# Reading a minibinder interface on an ArsR family regulator

The target, an ArsR family transcriptional regulator from Actinomycetes: MAINHEGGRCVSADVAAGIPPAVALFHSLADETRLRIVQRLARGEARVVDLTAELGLAQSTVSKHLACLRDCGLVDYRAEGRQSFYALVRPELMDLLAATEQLLSATGHAVALCPVHGPGQ

The starting design, an 88-residue minibinder: MSPAERRTARRARRIKGALEFLVGMLRFAVRRGSIPPRERAYFERALPELERAVEQAERESSSPEVRRLAREARELLAEGRRLLEENR

In silico complex, binder last:
């Protein structure tokens, strides 16, 4: 295990090298609207117009959050004619959301983050 | 429904949900033109694990809800395998 001396601290290189991308990942998910978009996309691809209608959000708001999620590598789109269909593109996100639900349950906040598991569990 | 049957039904719903998530991603990848190799590897590991989980839920309960969820999950498994095979 290599010793990483960033900031004068003795930490493993794998741990220290992982902190900035981990912060970026959690930052990309630390938004109620982005989490609602992720939950909807867990059920399948959607156009911006579908997301605005289903979530009650302005199109500019949806587009801004999709761009953020895309910049972080969690979402991408495909073109079909004049339409763009957005989808989650990291299957590991399913595991992260499930682990988050387990953690919240352990702290007394039993909630469903993946819409395919259904609310009210 | 007994507490044990409720637990099994919850697990069956989670298995079906995971399959919906993964097959949805497969559909998207195919419609976009190809299944990236890293995603393919993930799906090839995950689908057999989820199939075994469906079989376990069926062994634990014969309730109508578990049978329905298992049937739906198997339909998703079949679609996922077909998408992987047809888009090698």
């Amino acid at each position: 295990m290599a010793i990483n001396h960033e900031g004068g601290r003795c930490v493993s290189a794998d741990v220290a090298a992982g902190i900035p991308p981990a912060v970026a990942l959690f930052h990309s998910l630390a938004d109620e609207t982005r989490l609602r978009i992720v939950q909807r996309l867990a059920r399948g691809e959607a156009r911006v117009v579908d997301l605005t209608a289903e979530l009650g959000l302005a199109q500019s708001t949806v587009s801004k959050h999709l761009a953020c999620l895309r910049d972080c590598g969690l979402v991408d789109y495909r073109a079909e004619g004049r339409q763009s269909f957005y989808a989650l593109v990291r299957p590991e996100l399913m595991d992260l959301l499930a682990a988050t639900e387990q953690l919240l349950s352990a702290t007394g906040h039993a909630v469903a983050l993946c819409p395919v598991h259904g609310p009210g569990q | 429904m007994s507490p044990a049957e409720r637990r099994t039904a919850r697990r069956a719903r989670r298995i079906k949900g995971a399959l919906e998530f993964l097959v949805g991603m497969l559909r998207f990848a195919v419609r976009r033109g190809s299944i990236p190799p890293r995603e393919r590897a993930y799906f090839e590991r995950a689908l057999p694990e989820l199939e075994r989980a469906v079989e376990q839920a069926e062994r634990e309960s014969s309730s109508p809800e578990v049978r329905r969820l298992a049937r739906e999950a198997r339909e998703l498994l079949a679609e996922g395998r077909r998408l992987l095979e047809e888009n090698r």

The site on the target spans helical residues, including Ala42 and the stretch from Pro91 to Gln102, strand residues such as Asp76, Arg78 and Leu88, and loop residues such as Glu45 and Val89. All structures and binding outcomes here come from computer prediction, with nothing measured.

Every substitution is in the binder. Each design is built on and compared with the template, the best design so far.

## Design 1: M25I/F28M

Problem: In the first helix, Met25 lies against target Leu88 through Pro91, and Phe28 against target Glu45, Tyr77, Arg78, Ala87 and Val89. Can other hydrophobic residues serve?

Solution: The modelled interface deteriorates sharply, leaving no reliable binding position. Shape may matter as well as hydrophobicity, though either substitution could be responsible.

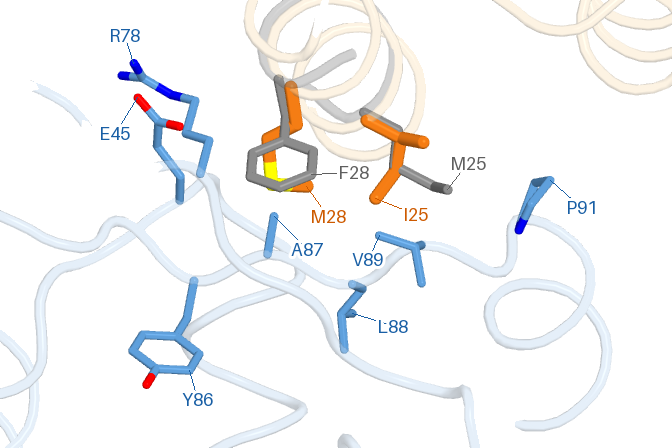
M25I/F28M overlaid on the template's pose near target Glu45, Arg78 and Val89, with old side chains gray, new ones orange and target residues blue. Each close-up shows one of several predicted models, with close polar atoms joined by dashes; the text goes by what most predictions agree on, which may be fewer bonds.

## Design 2: F21L

Problem: Phe21, also in the first helix, meets target Ala42, Leu88 and Met94. What happens with a smaller leucine?

Solution: Predicted affinity is essentially unchanged. Leu21 loses target Leu88 but keeps Ala42 and Met94, which apparently suffices. The template retains Phe21.

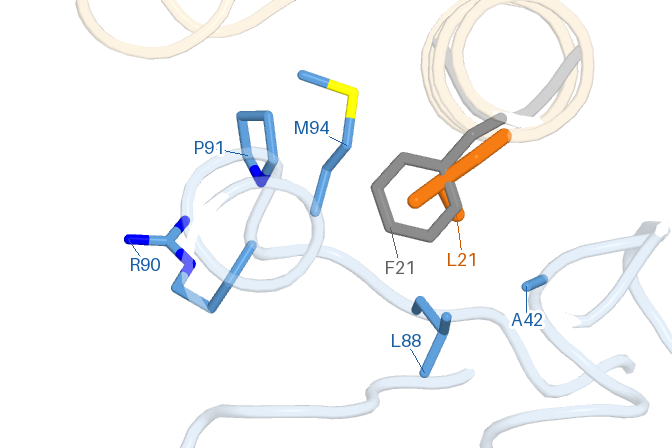
F21L beside target Ala42, Leu88 and Met94.

## Design 3: R31L

Problem: Late in the first helix, Arg31 forms a salt bridge with target Glu45 while resting against the similarly charged target Arg78. How does leucine fare?

Solution: It is expected to reduce affinity greatly, and the binder's placement becomes uncertain. Losing the salt bridge probably outweighs any relief from repulsion.

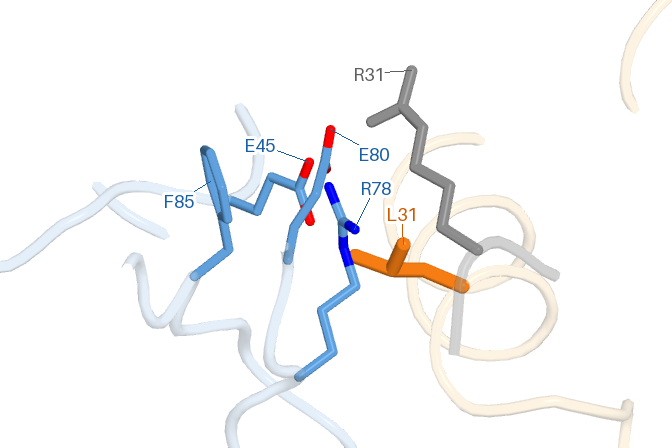
R31L overlaid on the template's pose, near target Glu45 and Arg78.

## Design 4: R31E

Problem: Arg31 sits between opposite charges, target Glu45 and Arg78. What if its own charge is reversed?

Solution: The modelled interface deteriorates severely, with no dependable arrangement. Glutamate could in principle pair with target Arg78, but would likely be repelled by Glu45.

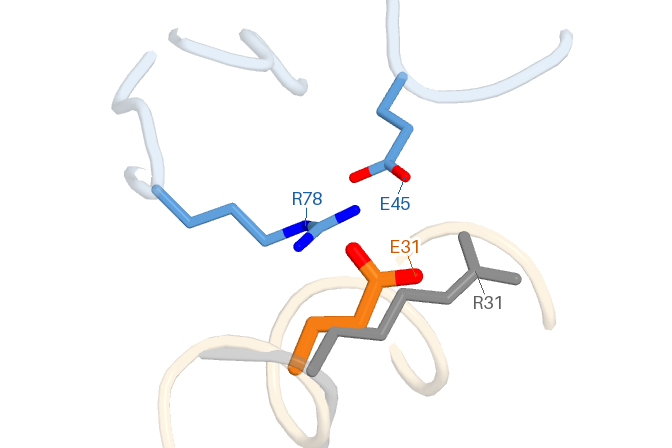
R31E overlaid on the template's pose, with target Glu45 and Arg78.

## Design 5: R31M

Problem: Methionine is long and flexible like arginine, but neutral. Can it replace Arg31 against target Glu45 and Arg78?

Solution: Predicted affinity falls steeply, and the complex is again poorly defined. Like leucine and glutamate, methionine lacks the positive charge this position seems to need. Arg31 stays.

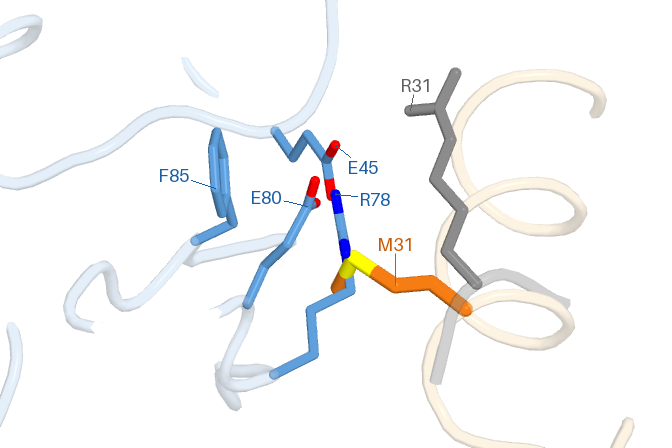
R31M overlaid on the template's pose, beside target Glu45 and Arg78.

## Design 6: R13E/M25L

Problem: Arg13, in the first helix, only grazes target Val116 and Gln121, while Met25 covers target Leu88 through Pro91. What do glutamate and leucine do here?

Solution: The pair is expected to reduce affinity markedly, and no trustworthy complex emerges. Branched leucine may fit less well than methionine, but the charge reversal could also contribute.

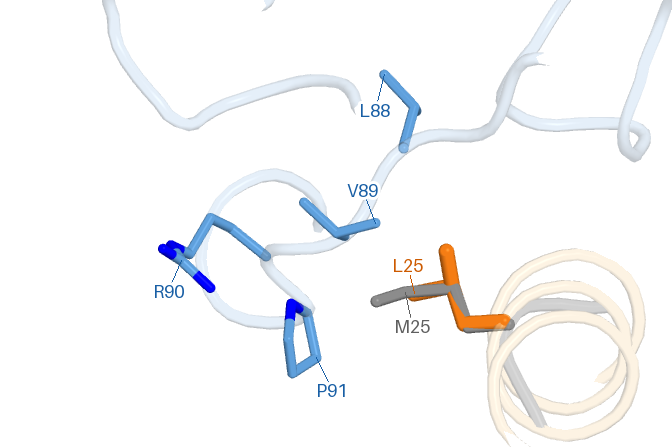
M25L overlaid on the template's pose, against target Leu88 through Pro91.

## Design 7: F28Q/R31Y

Problem: Phe28 and Arg31 both touch target Glu45 and Arg78. Can glutamine and tyrosine share that surface?

Solution: The modelled interface deteriorates badly, and the binder has no settled position. Removing both an aromatic ring and a salt bridge offers plausible causes that this design cannot separate.

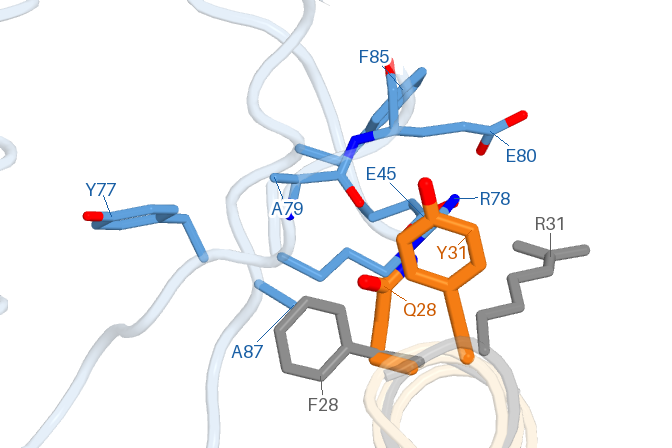
F28Q/R31Y overlaid on the template's pose, near target Glu45, Tyr77 and Arg78.

## Design 8: L22M

Problem: Leu22, in the first helix, touches target Met94. Is methionine interchangeable with it?

Solution: This conservative substitution is expected to reduce affinity drastically, leaving the docking uncertain. The contacts do not explain so large an effect.

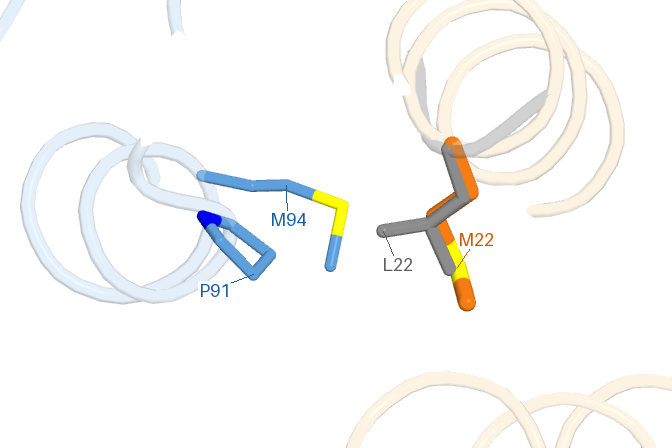
L22M overlaid on the template's pose, near target Pro91 and Met94.

## Design 9: R10T/R32E

Problem: In the first helix, Arg10 has no lasting target contact, while Arg32 forms a salt bridge with target Asp76 and leans on Arg78. What follows from replacing both?

Solution: Predicted affinity drops heavily, with no credible binding mode. Glu32 would face the negative target Asp76, a plausible cause, although R10T is not tested separately.

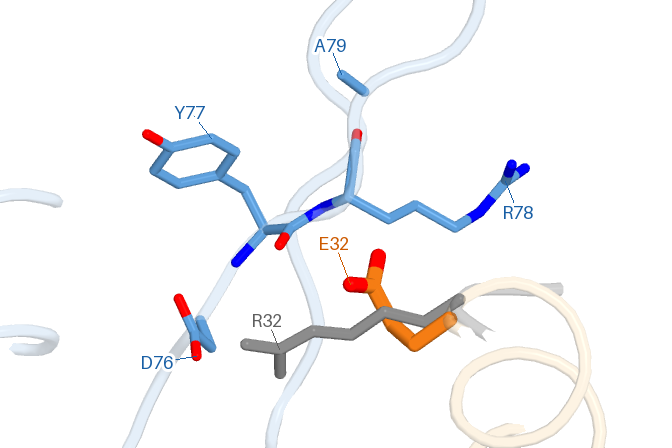
R32E overlaid on the template's pose, near target Asp76 and Arg78.

## Design 10: E39N

Problem: Glu39, in the second helix, rests on target Pro91. How does a shorter, neutral asparagine compare?

Solution: It is expected to enhance affinity. Asn39 keeps the contact with target Pro91 and adds a hydrogen bond to the backbone of target Val89, while binder Tyr42 gains packing against target Asp95. The small amide probably suits this loop because it can donate a hydrogen bond, which charged glutamate cannot. This design becomes the template.

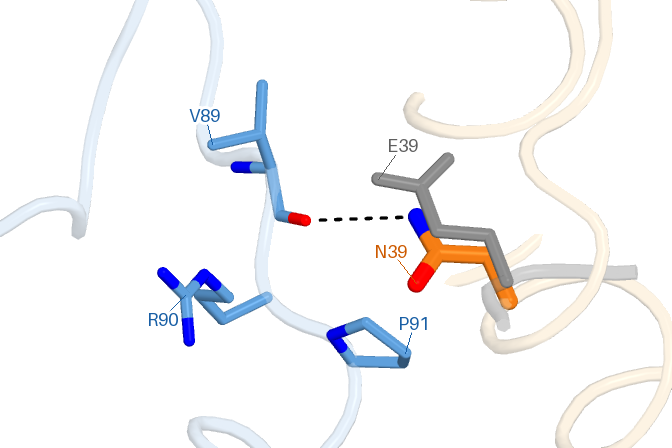
E39N beside target Val89, Arg90 and Pro91.

## Design 11: I35L/R38H

Problem: Loop residue Ile35 has no persistent target contact. Arg38, in the second helix, forms a salt bridge with target Glu92 near the positive Arg90. Are leucine and histidine accommodated?

Solution: The modelled interface deteriorates greatly, and the binder cannot be placed reliably. Shorter, mostly neutral histidine may lose the salt bridge, or Leu35 may reshape the loop.

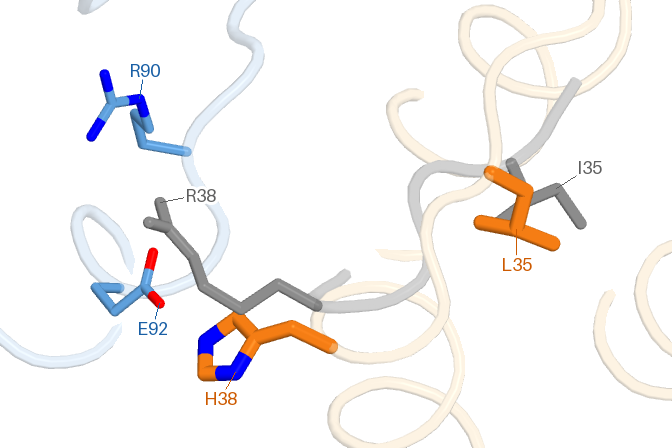
I35L/R38H overlaid on the template's pose, near target Arg90 and Glu92.

## Design 12: G17W/E65D

Problem: Neither Gly17 in the first helix nor Glu65 in the third makes regular contact with the target. What do tryptophan and aspartate change?

Solution: The modelled interface improves. Trp17 lies against target Ala42, Met94, Leu97 and Cys114, Asp65 still has no stable target contact, and binder Phe21 loses a contact with target Pro91. Covering a hydrophobic patch with a large ring is a plausible explanation, though neither substitution is tested alone. Both join E39N in the template.

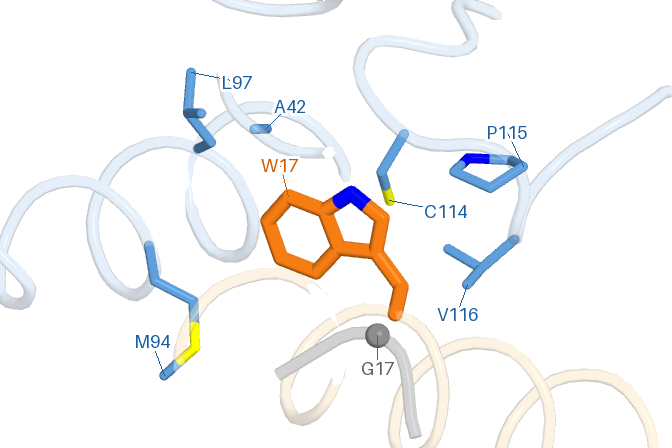
G17W among target Ala42, Met94, Leu97 and Cys114.

## Design 13: N39Y

Problem: Asn39 hydrogen bonds to the backbone of target Val89 and touches Pro91. What does tyrosine bring?

Solution: It is expected to reduce affinity. Tyr39 makes the same kinds of contact with the same residues, so these do not explain the loss. Its bulk may simply fit less comfortably, and Asn39 stays.

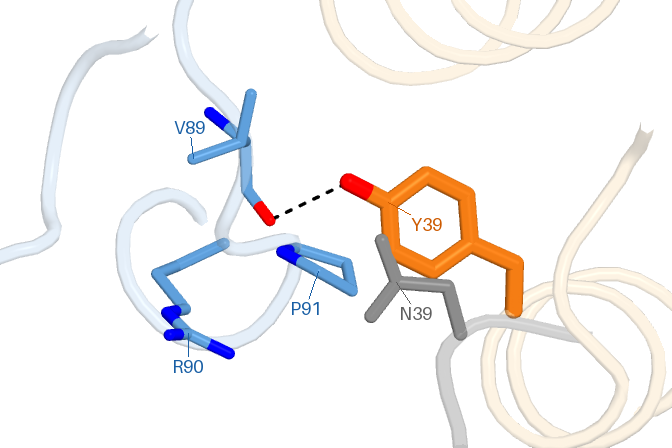
N39Y beside target Val89, Arg90 and Pro91.

## Design 14: F28L

Problem: Phe28 spans target Glu45, Tyr77, Arg78, Ala87 and Val89. Can leucine do the same job?

Solution: Predicted affinity plunges, and no convincing complex forms. This single substitution suggests that the surface needs a broad, flat ring, consistent with the earlier designs carrying methionine or glutamine here.

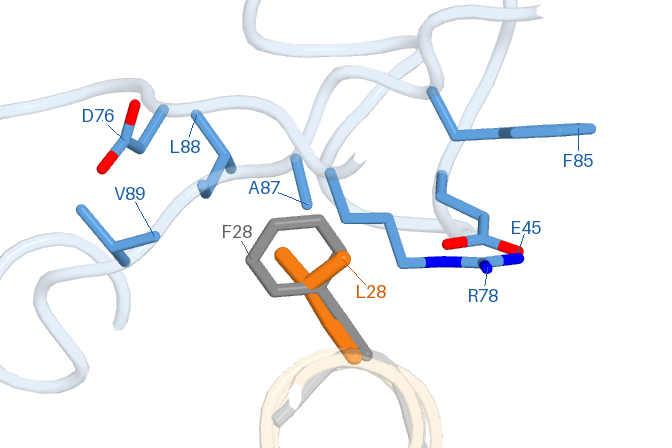
F28L overlaid on the template's pose, near target Glu45, Arg78, Ala87 and Val89.

## Design 15: R14M/R31E

Problem: Arg14, in the first helix, now touches target Ala98 and forms a salt bridge with Glu101, while Arg31 pairs with target Glu45. What if both are replaced?

Solution: The modelled interface deteriorates profoundly, leaving the binding position unresolved. R31E alone did as much in an earlier template, so this says little about Arg14.

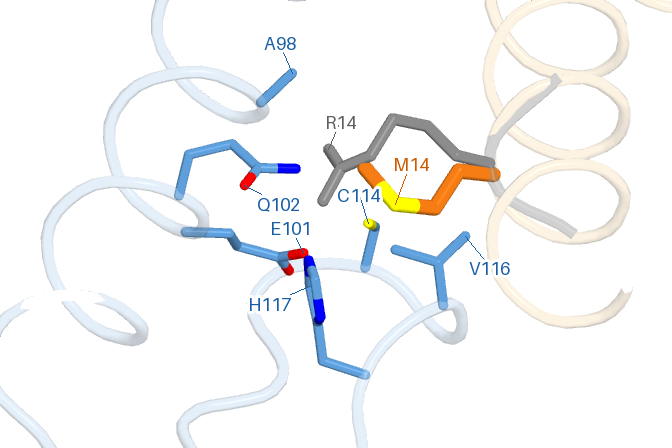
R14M overlaid on the template's pose, near target Ala98 and Glu101.

## Design 16: Y42Q

Problem: Binder Tyr42, in the second helix, lies across target Pro91, Glu92 and Met94 and hydrogen bonds to Asp95. Can glutamine stand in?

Solution: It is expected to reduce affinity strongly, with the binder's orientation left in doubt. Glutamine can form hydrogen bonds, but probably lacks the ring's reach and packing surface.

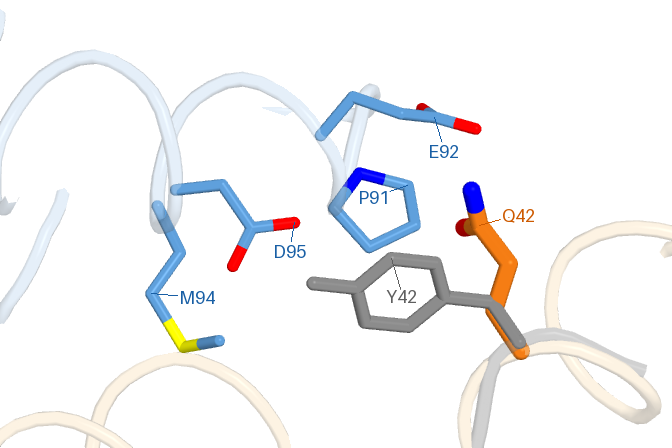
Y42Q overlaid on the template's pose, near target Pro91, Glu92, Met94 and Asp95.

## Design 17: M25L/F28K

Problem: Met25 contacts target Leu88 through Pro91, and Phe28 sits by target Glu45 and Arg78. How do leucine and a positively charged lysine fare?

Solution: The modelled interface deteriorates dramatically and has no well-defined geometry. Any attraction between lysine and target Glu45 seems insufficient to replace the ring, though M25L may share the blame.

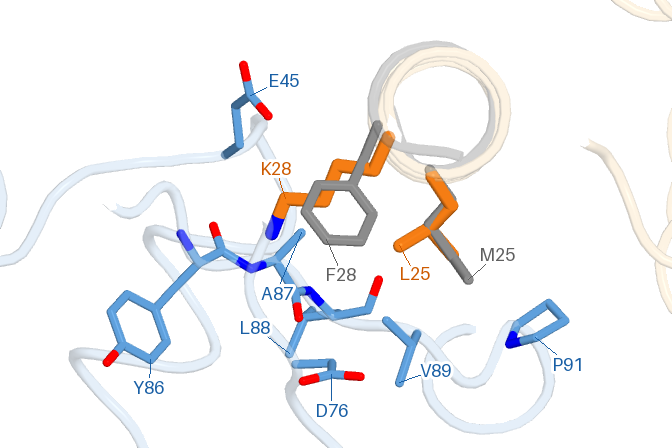
M25L/F28K overlaid on the template's pose, near target Glu45, Ala87, Val89 and Pro91.

## Design 18: R13N

Problem: Arg13 brushes target Val116. What happens with a neutral asparagine?

Solution: Predicted affinity holds about steady. Asn13 just skims target His117, suggesting that this peripheral position contributes little with either residue. The template keeps Arg13.

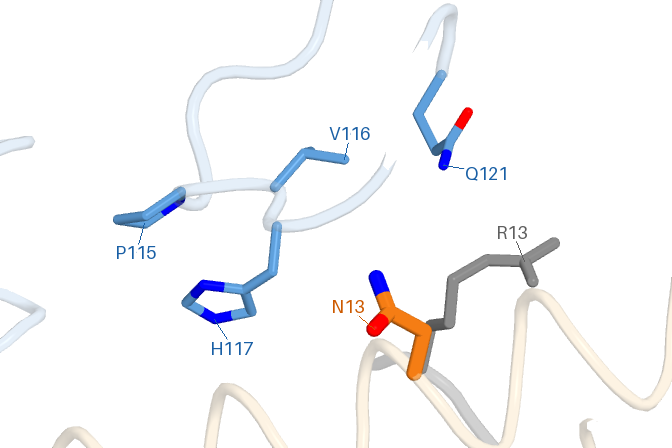
R13N near target Val116 and His117.

## Design 19: E20I

Problem: Glu20, in the first helix, makes only glancing contact with target Ala42 and Arg43. Does hydrophobic isoleucine make a difference?

Solution: The modelled interface is about as good as before. Ile20 settles against target Arg43, but that packing apparently brings no net benefit, and Glu20 remains.

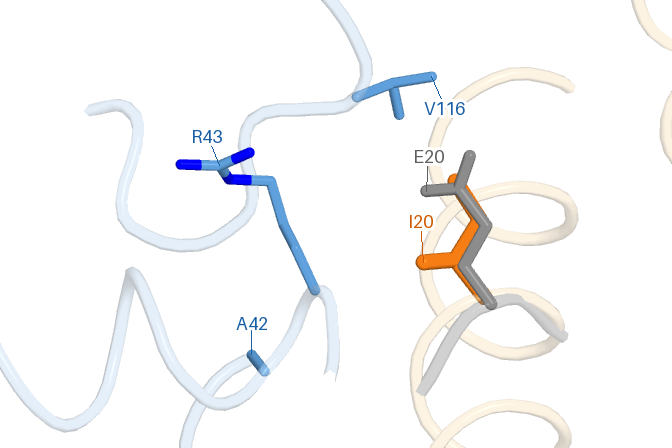
E20I near target Ala42 and Arg43.

## What this target wants from a binder

The best design is Design 12, carrying G17W/E39N/E65D. Its interface is predicted with confidence, and its expected affinity is far above that of the start.

The final sequence: MSPAERRTARRARRIKWALEFLVGMLRFAVRRGSIPPRNRAYFERALPELERAVEQAERESSSPDVRRLAREARELLAEGRRLLEENR

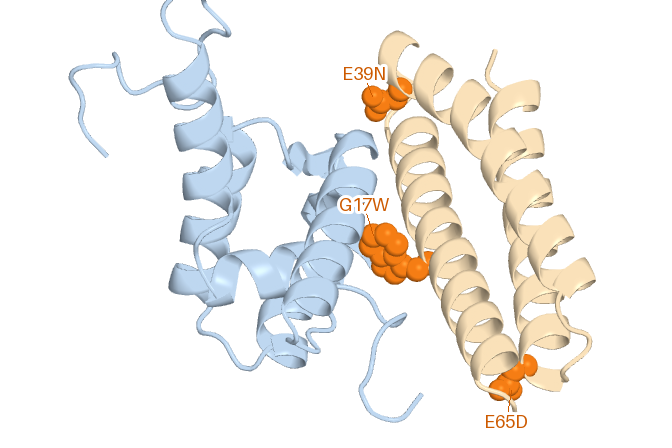
The final complex, with the target pale blue, the binder pale orange and side chains that differ from the start as orange spheres.

The predictions favor a hydrophobic face on the binder's first helix. Phe28 over target Tyr77, Ala87 and Val89 appears to need its ring, and position 22 prefers leucine to methionine beside target Met94. Position 21 accepts phenylalanine or leucine. Trp17 on the patch around target Leu97, and Met25 along target Leu88 through Pro91, belong to the favored design, though neither is tested in isolation.

Beside this face, the predictions favor Arg31 opposite target Glu45. Arg32 and Arg14 pair with target Asp76 and Glu101, with less direct evidence of their importance. On the second helix, the favored residues are a compact asparagine at 39, bonding to the backbone of target Val89, and tyrosine at 42, reaching target Asp95.

The modelled results argue against removing the rings at 28 and 42, neutralizing or reversing the charge at 31, and placing bulky tyrosine at 39. Positions 13 and 20 offer some freedom, but no predicted gain from the single substitutions tried.